The target in this talk is the competence protein ComFB from Gemmatimonadota, and the sequence shown may be only one domain of it.

Target sequence: MKNVIELIVVQEYERLLPAVSDFCGCDLCREDVLVYALNRLTPQYVTQPTGEILTGVAMQGDQAHADVAVVLLDGFRRVRANPRPGHESRK

The starting design is a minibinder of 86 residues.

Starting binder sequence: NPELRRLRTIVRAIELLAEISPDPSVASFLPKLRRILRSLRSPRMRRRLLRAVDEAIARMEDESAAEFLRIRRRSLERAIRRLENQ

Predicted structure:
């Protein structure tokens, strides 16, 4: 059982990460951005996410991609401004 | 109108990217986007939006940000076409 939205959010996080200034990208900050985004998106559970499902059906809509981008970018902004204690920059 | 809501969401995503981008050429683009967002019912402003995004893509040095904008540009064009064909 897999939430397809989680997979797509992780993929979009990785695509956006290089475009965000002054963001450390460590594991703690990554977790905080992903949790922020996932808690603001409606989950879509499937029994077996296949390559066809991941590429063709669930997130090919312009609206769905825009929704994911908005919550991720807002998460980057918030975590960048107030990172969790103990975070560390990764190179 | 669902297509208008879609346009507003796409513009919001672009706005957020522009807020976090280190590219200084984006700074003058952000106030323009905010004004356009208020007037997306206007066909003139929707055409102005497409031109502004194309201008931003041409000036961006950050390839990840430019690729994000290219994807959104296609989404904007499709949403505008559907809205204006009704």
């Amino acid at each position: 059982m897999k939430n397809v939205i989680e997979l797509i959010v992780v993929q979009e996080y990785e695509r956006l990460l290089p475009a965000v200034s002054d963001f450390c990208g460590c594991d703690l900050c990554r977790e905080d951005v992903l949790v922020y985004a996932l808690n603001r998106l409606t989950p879509q559970y499937v029994t077996q996410p296949t390559g066809e499902i991941l590429t063709g059906v669930a997130m090919q809509g312009d609206q769905a991609h825009a929704d994911v981008a908005v919550v991720l970018l807002d998460g980057f902004r918030r975590v960048r401004a107030n990172p969790r204690p103990g975070h560390e920059s990764r190179k | 109108n669902p297509e208008l809501r879609r346009l507003r969401t796409i513009v919001r995503a672009i706005e957020l990217l522009a807020e976090i981008s280190p590219d200084p050429s984006v700074a003058s683009f952000l106030p323009k986007l905010r004004r356009i967002l208020r007037s997306l019912r206007s066909p003139r402003m929707r055409r102005r939006l497409l031109r502004a995004v194309d201008e931003a893509i041409a000036r961006m040095e950050d390839e990840s940000a430019a690729e994000f904008l290219r994807i959104r540009r296609r989404s904007l064009e499709r949403a505008i076409r559907r809205l204006e064909n009704q």

Let's look at how it sits. Two of the binder's helices, the first and the fourth, do nearly all the work. On helix 1, the binder's Leu16, Leu17 and Ile20 lie against a greasy strip of the target that includes Val70 and Leu73. Nearby, the binder's Thr9 hydrogen-bonds with the target's Gln63, and its Glu19 pairs with the target's Arg77. On helix 4, the binder's Phe68 reaches the target's Leu16, Ala69 and Leu73, while Ser75 and Arg78 both engage the target's Asp62. Between the helices, the binder's Pro22 touches the target's Ser21.

Please keep one thing in mind: every structure and every verdict on binding here is computed, from a structure prediction model's scoring of the interface, and none of it is measured.

Each candidate is judged against the best design so far, which at this point is the starting design.

### Candidate 1: Ile71Tyr

The sequence containing Ile71Tyr is predicted to bind the target more loosely, so the starting design stays in place. Residue 71 is on the binder's helix 4, where isoleucine rests against the target's Arg15. With tyrosine, the model settles on no interface it trusts, so there are no new contacts to read. The old contact alone doesn't explain the loss.

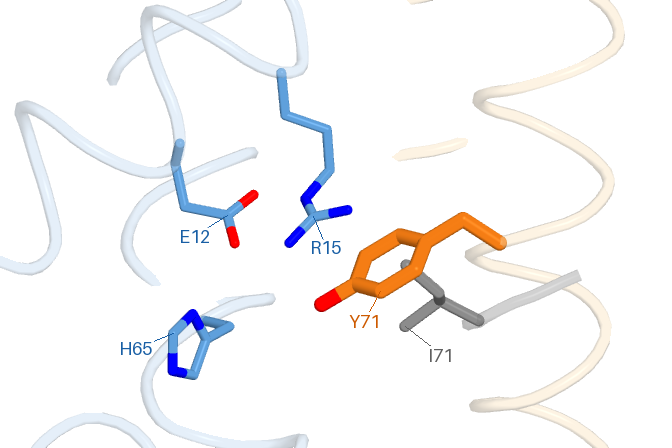
Ile71Tyr on the binder, with the old side chain in gray, the new one in orange, and the target's Glu12, Arg15 and His65 in blue. Each close-up shows one of several predicted models, with close polar atoms joined by dashes; only those that persist from model to model count as bonds in the text.

### Candidate 2: Thr9Tyr

Computed for Thr9Tyr: much weaker binding to the target. The replacement is dropped. On helix 1, the binder's Thr9 hydrogen-bonds with the target's Gln63 and sits against Ala66. Tyrosine leaves the model without a dependable pose. It is far bulkier than threonine, and perhaps there is too little room for it here.

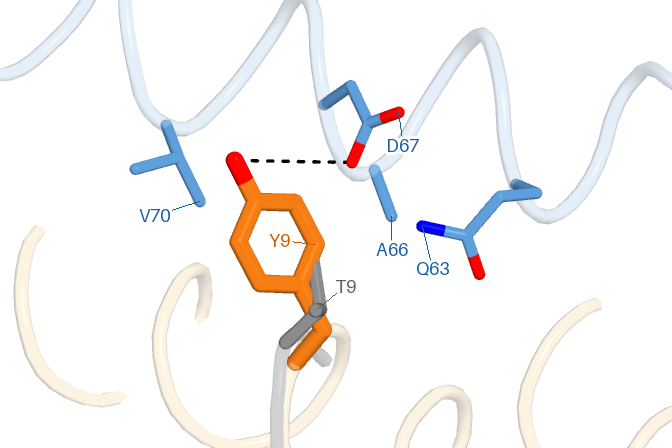
Thr9Tyr on the binder, beside the target's Gln63, Ala66, Asp67 and Val70.

### Candidate 3: Arg12Met

The complex formed by the target and the binder bearing Arg12Met is likely looser than with the best design so far, which remains the starting design. The binder's Arg12, on helix 1, lies along the target's Val70, with the like-charged Arg77 close by. Methionine removes that clash of charges, yet the prediction goes the other way. No reliable interface comes back, and the contacts don't tell us why.

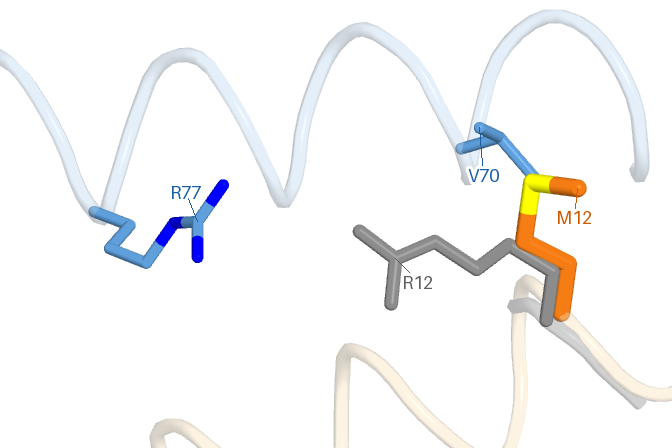
Arg12Met on the binder, with the target's Val70 and Arg77.

### Candidate 4: Pro22Leu

Predicted binding affinity following Pro22Leu turns out about unchanged, so proline stays. Residue 22 is in the loop after the binder's helix 1. Proline touches the target's Ser21 there, and leucine touches the same residue. With the contact preserved, a near-tie is unsurprising.

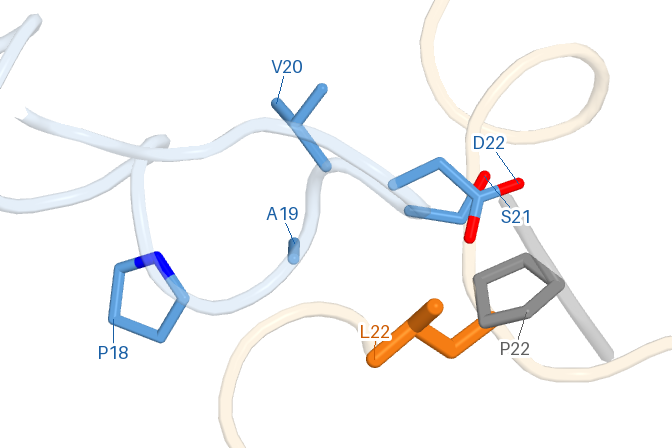
Pro22Leu in the binder's loop, near the target's Pro18, Ala19, Val20, Ser21 and Asp22.

### Candidate 5: Thr9His

The sequence containing Thr9His is predicted to bind the target much more loosely, and threonine is kept. We are back at the spot where the binder's Thr9 meets the target's Gln63 and Ala66. Histidine can also hydrogen-bond, but the model finds no pose it can stand behind. Like tyrosine, histidine is a larger, ringed side chain, so crowding is again a reasonable guess.

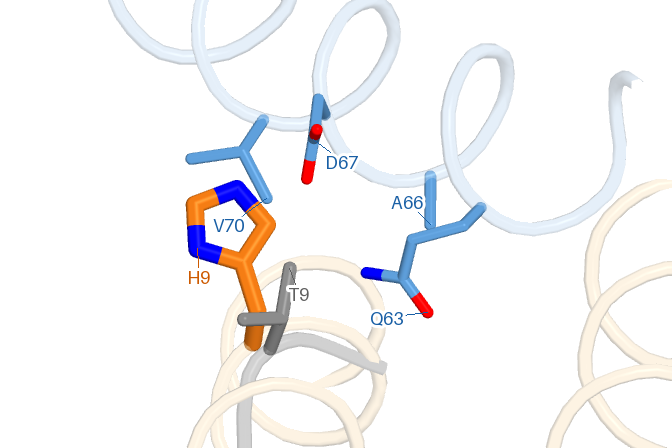
Thr9His on the binder, beside the target's Gln63, Ala66, Asp67 and Val70.

### Candidate 6: Pro22Gly

Computed for Pro22Gly: tighter binding to the target. This replacement is carried forward, and the design with Gly22 becomes the best so far. Curiously, the direct contact shrinks: proline sits against the target's Ser21, while glycine only grazes it. The gain therefore probably doesn't come from side-chain contact. Glycine is the smallest and most flexible residue, which may let the loop settle more comfortably.

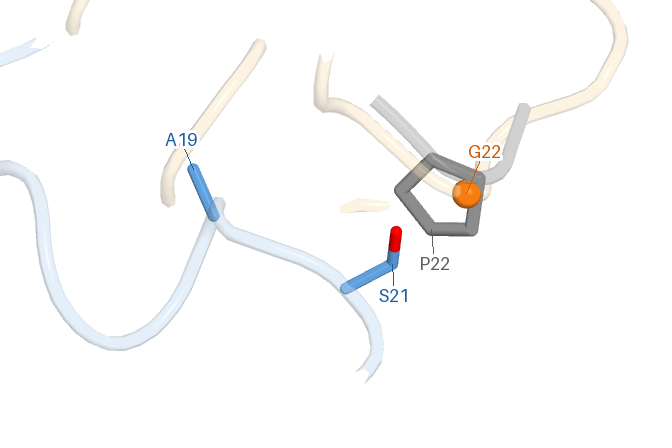
Pro22Gly in the binder's loop, near the target's Ala19 and Ser21.

### Candidate 7: Leu17Val

The complex formed by the target and the binder bearing Leu17Val is likely much looser than with the best design so far, so leucine stays. On helix 1, the binder's Leu17 lies against the target's Leu73, and valine still reaches it. Elsewhere, the binder's Ile20 gives up the target's Arg80 and picks up Phe76, Thr9 gains Asp67, and the salt bridge from the binder's Arg82 to the target's Asp62 disappears. Valine is shorter than leucine, so it may fill this greasy spot less well.

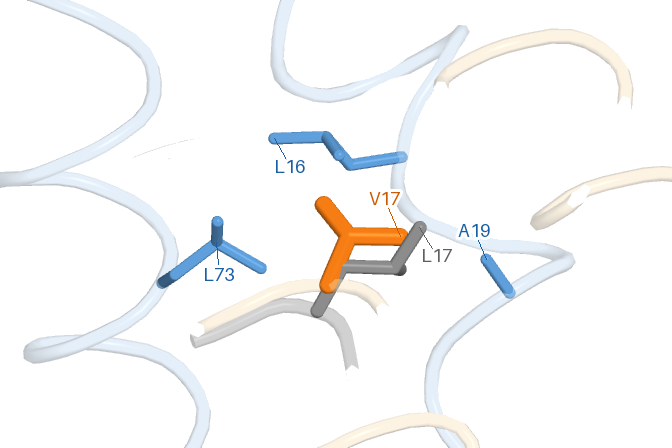
Leu17Val on the binder, with the target's Leu16, Ala19 and Leu73.

### Candidate 8: Arg41Gly with Ser64Gly

Predicted binding affinity following Arg41Gly and Ser64Gly turns out lower, and neither replacement is kept. The binder's residue 41 is in a loop with no lasting contact to the target, before or after. Residue 64, on helix 4, is different: serine rests on the target's Pro18 and Ala19, whereas glycine merely brushes Arg15. The lost side chain at 64 is a plausible cause, but the two changes arrive together and can't be separated here.

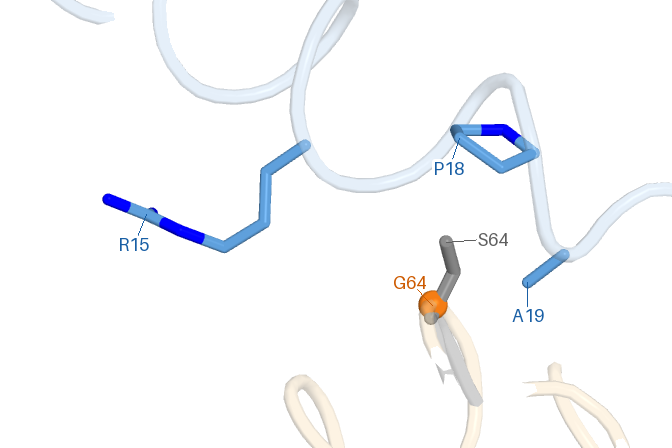
Ser64Gly on the binder, with the target's Arg15, Pro18 and Ala19.

### Candidate 9: Ile20Leu

The sequence containing Ile20Leu is predicted to bind the target more tightly. It is carried forward, so the best design so far now has Leu20 and Gly22. Position 20 is near the end of helix 1. Leucine keeps isoleucine's contacts with the target's Val20, Leu73 and Arg77 but no longer lies against Arg80. The backbone hydrogen bonds from residue 20 to the target's Ser21 and Arg80 persist, and the binder's own Ser21 adds one to the target's Ser21. Leucine has the same size as isoleucine but a different branching, which may suit this pocket better.

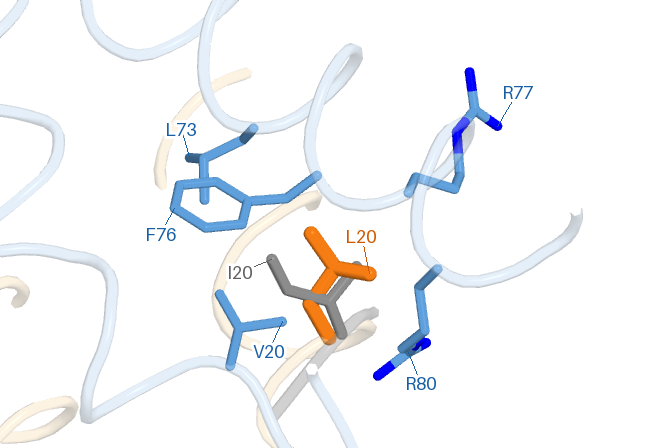
Ile20Leu on the binder, with the target's Val20, Leu73, Phe76, Arg77 and Arg80.

### Candidate 10: Ile71Val with Arg82Ile

Computed for Ile71Val and Arg82Ile: weaker binding to the target. The best design so far stands. In it, the binder's Ile71 only skims the target's Arg15, and Arg82 only skims Asp62. After the change, neither position keeps a steady contact. Removing a positive charge near the acidic Asp62 could hurt, but the pair can't be disentangled.

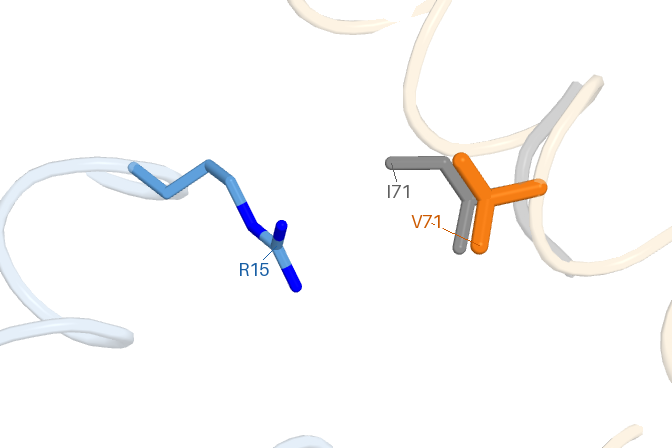
Ile71Val on the binder, with the target's Arg15.

### Candidate 11: Leu20Asp with Ser21Phe

The complex formed by the target and the binder bearing Leu20Asp and Ser21Phe is likely much looser than with the best design so far, and both replacements are dropped. The binder's Leu20 rests against the target's Val20, Leu73 and Arg77, and its neighbor Ser21 offers a backbone hydrogen bond to the target's Ser21. No trustworthy interface survives. An aspartate might attract the nearby arginines, but it also puts a charge against greasy residues. Phenylalanine adds bulk next door, so the blame can't be assigned.

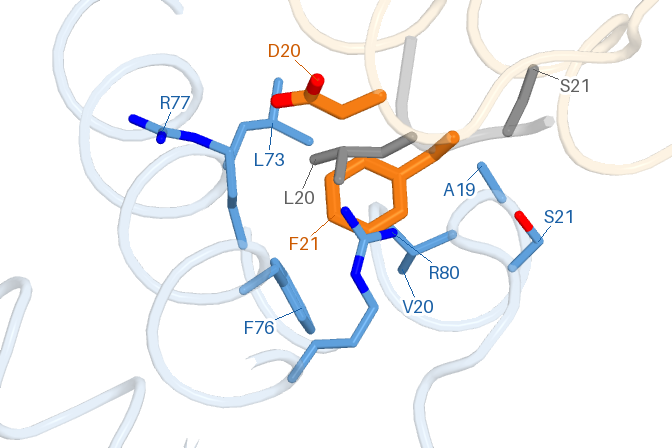
Leu20Asp and Ser21Phe on the binder, with the target's Ala19, Val20, Ser21, Leu73, Phe76, Arg77 and Arg80.

### Candidate 12: Leu20Trp

Predicted binding affinity following Leu20Trp turns out much lower, and leucine stays. This time position 20 changes alone. Tryptophan is greasy too, so the character of the side chain is broadly kept while its size jumps. The model returns no interface worth reading. The likeliest reason is that tryptophan is simply too large for the place leucine occupies.

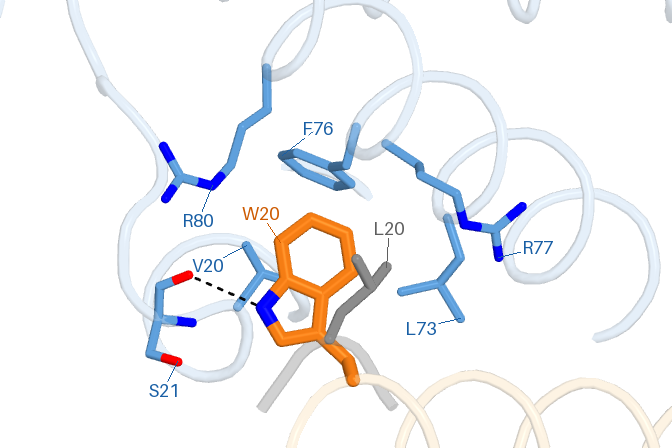
Leu20Trp on the binder, with the target's Val20, Ser21, Leu73, Phe76, Arg77 and Arg80.

### Candidate 13: Leu20Val with Ala65Asn

The sequence containing Leu20Val and Ala65Asn is predicted to bind the target more loosely, so the best design so far is unchanged. Valine at 20 holds on to the target's Val20 and Arg77, and to the backbone hydrogen bonds, but loses Leu73. The binder's Leu17 lets go of Leu73 as well, though Phe68 now reaches it and Arg78 rests on Asp62. On helix 4, residue 65 grazes the target's Ala19 either way. Valine's shorter reach may matter, but asparagine can't be ruled out.

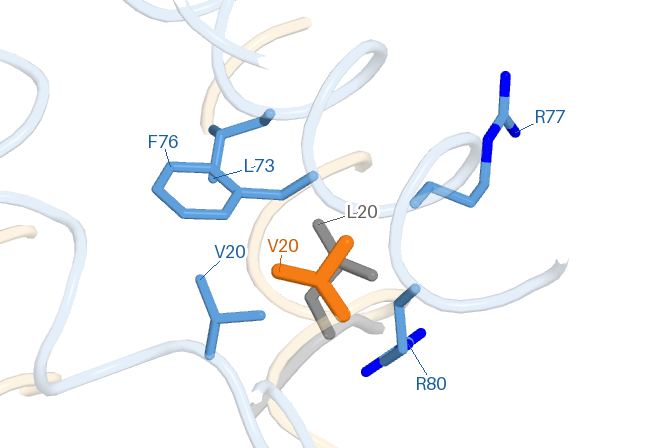
Leu20Val on the binder, with the target's Val20, Leu73, Phe76, Arg77 and Arg80.

### Candidate 14: Phe68Tyr with Ile71Arg

Computed for Phe68Tyr and Ile71Arg: tighter binding to the target. Both are carried forward, joining Leu20 and Gly22 in the best design so far. On helix 4, the binder's Phe68 lies on the target's Leu16 and Ala69. Tyrosine gives up Ala69, keeps Leu16, and adds Arg15 and a hydrogen bond with Glu12. Arg71 now lies against the target's Arg15 despite the like charges, and the binder's Arg72 forms a salt bridge with Glu12. New polar and charged partners for Glu12 probably help, but the two replacements can't be credited separately.

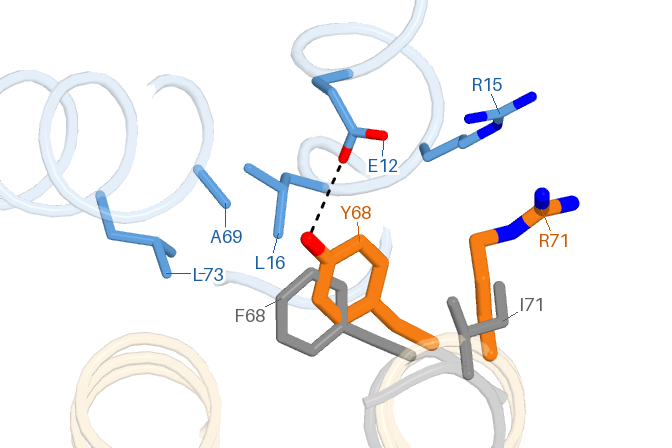
Phe68Tyr and Ile71Arg on the binder, with the target's Glu12, Arg15, Leu16, Ala69 and Leu73.

### Candidate 15: Arg6Leu

The complex formed by the target and the binder bearing Arg6Leu is likely little different from the best design so far, so arginine stays. At the start of helix 1, the binder's Arg6 rests on the target's Gln63. Leucine does too, while also touching Asp62 and making a backbone hydrogen bond to Gln63. The binder's Thr9 regains its hydrogen bond with Gln63 but leaves Asp67, and the bridge from Arg72 to Glu12 is lost. These gains and losses may roughly cancel.

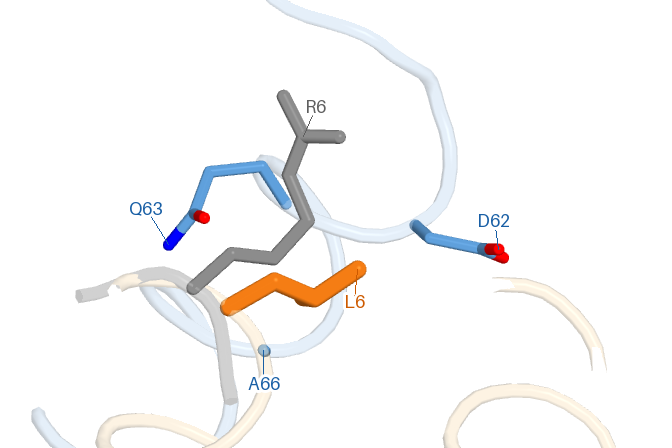
Arg6Leu on the binder, with the target's Asp62, Gln63 and Ala66.

### Candidate 16: Leu16Met

Predicted binding affinity following Leu16Met turns out about unchanged, and leucine is retained. In the middle of helix 1, the binder's Leu16 sits against the target's Val70 and Leu73. Methionine covers both and also touches Asp74. The two side chains are similarly greasy and similar in size, which fits the near-tie.

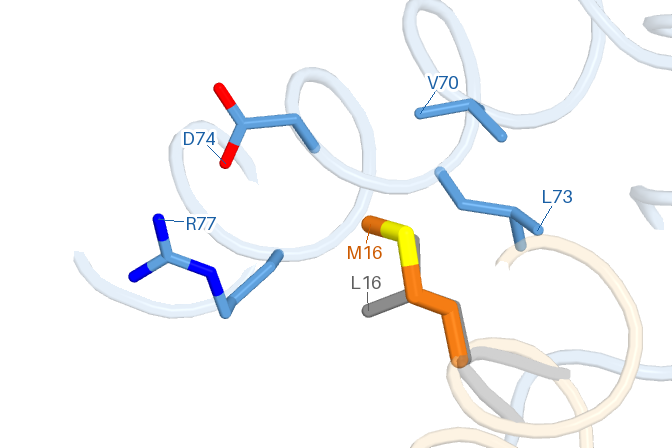
Leu16Met on the binder, with the target's Val70, Leu73, Asp74 and Arg77.

### Candidate 17: Ser64Gly

The sequence containing Ser64Gly is predicted to bind the target more loosely, and serine stays. We met this replacement earlier alongside a loop change; now it stands alone, in a newer background. The binder's Ser64 rests on the target's Pro18 and Ala19, while glycine just grazes Ala19. Small as serine's side chain is, losing it probably costs useful contact.

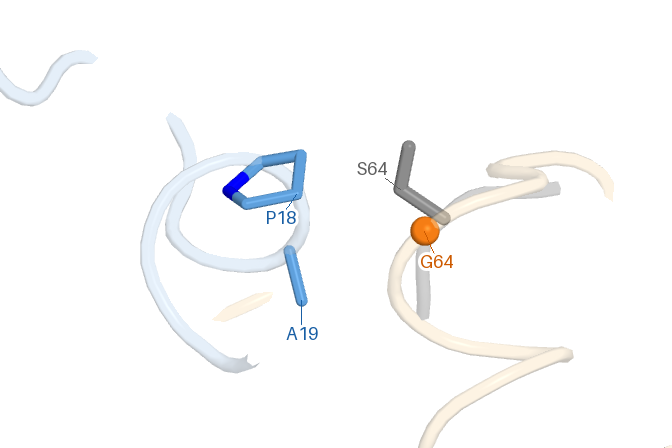
Ser64Gly on the binder, with the target's Pro18 and Ala19.

### Candidate 18: Thr9Ile with Ser75Arg

Computed for Thr9Ile and Ser75Arg: much weaker binding to the target. Neither is kept. Isoleucine at 9 still touches the target's Ala66 but loses Asp67. On helix 4, the binder's Ser75 gives up its hydrogen bond with Asp62, and the arginine lies on His65 instead. The binder's Tyr68 also leaves Arg15. Losing the polar link to Asp62 may well hurt, but the shares of the two changes remain unknown.

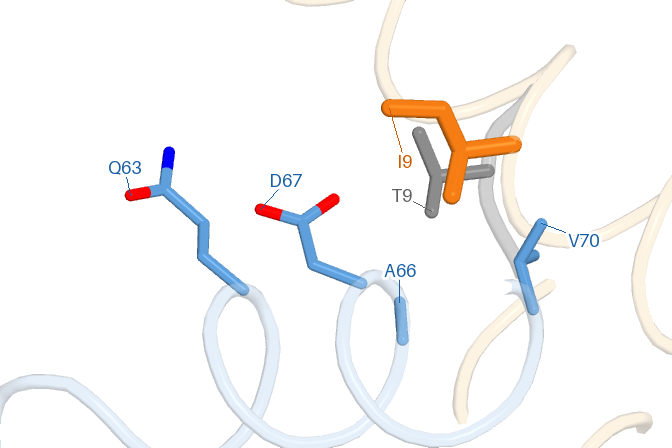
Thr9Ile on the binder, with the target's Gln63, Ala66, Asp67 and Val70.

### Candidate 19: Leu20Ile

The complex formed by the target and the binder bearing Leu20Ile is likely looser than with the best design so far, so leucine is kept. This reverses an earlier replacement, now in a background with Tyr68 and Arg71. Isoleucine touches more of the target, adding Phe76 and Arg80, yet loses the hydrogen bond between its backbone and that of the target's Ser21. The longer contact list doesn't explain the result, but the preference for leucine agrees with the earlier comparison.

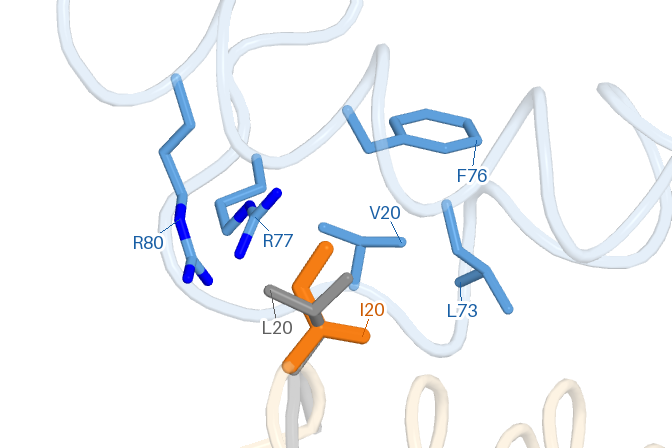
Leu20Ile on the binder, with the target's Val20, Leu73, Phe76, Arg77 and Arg80.

### Where the design ends up

The overall best design carries four replacements relative to the start: Ile20Leu, Pro22Gly, Phe68Tyr and Ile71Arg. It is predicted to bind far more tightly than the starting design.

Final binder sequence: NPELRRLRTIVRAIELLAELSGDPSVASFLPKLRRILRSLRSPRMRRRLLRAVDEAIARMEDESAAEYLRRRRRSLERAIRRLENQ

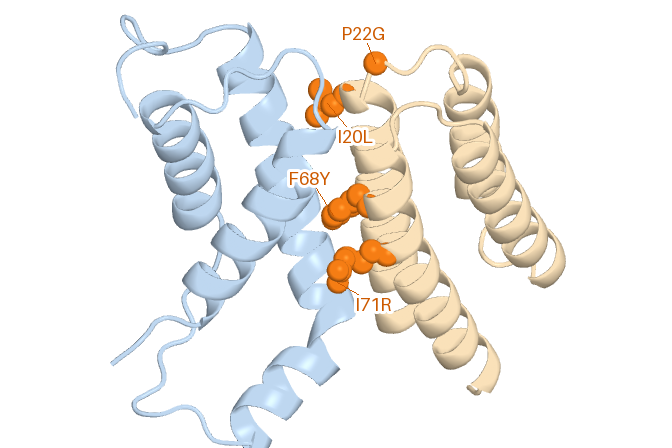
The whole final complex, with the target in pale blue, the binder in pale orange, and the side chains that differ from the start as orange spheres.

### What this target wants from a binder

The predictions favor a greasy helix 1 against the target's Val70 and Leu73. Position 17 wants leucine, since valine is predicted to be much worse. Position 16 accepts leucine or methionine. Position 20 is the most exacting: leucine beats isoleucine in two backgrounds, and tryptophan looks far too big. Valine and aspartate also fare badly there, though each came with a second change.

Around the target's Gln63 and Ala66, position 9 favors the small, polar threonine, and the bulky rings of tyrosine and histidine are best avoided. Isoleucine is less certain, having been tried only in company. Position 12 favors arginine over methionine, for reasons the contacts leave open, while position 6 tolerates arginine or leucine. In the loop, glycine at 22 is preferred to proline, and leucine there brings no gain over proline.

Helix 4 faces a more polar surface. Serine at 64 is worth keeping against Pro18 and Ala19. Tyrosine at 68 with arginine at 71 is favored as a pair, bringing a hydrogen bond and a salt bridge to Glu12, though that bridge can vanish without a clear predicted cost. Near Asp62, the sensible course is to keep Ser75 and the positive charge of Arg78, remembering that Ser75 was only changed together with Thr9, and Arg78 was never changed at all.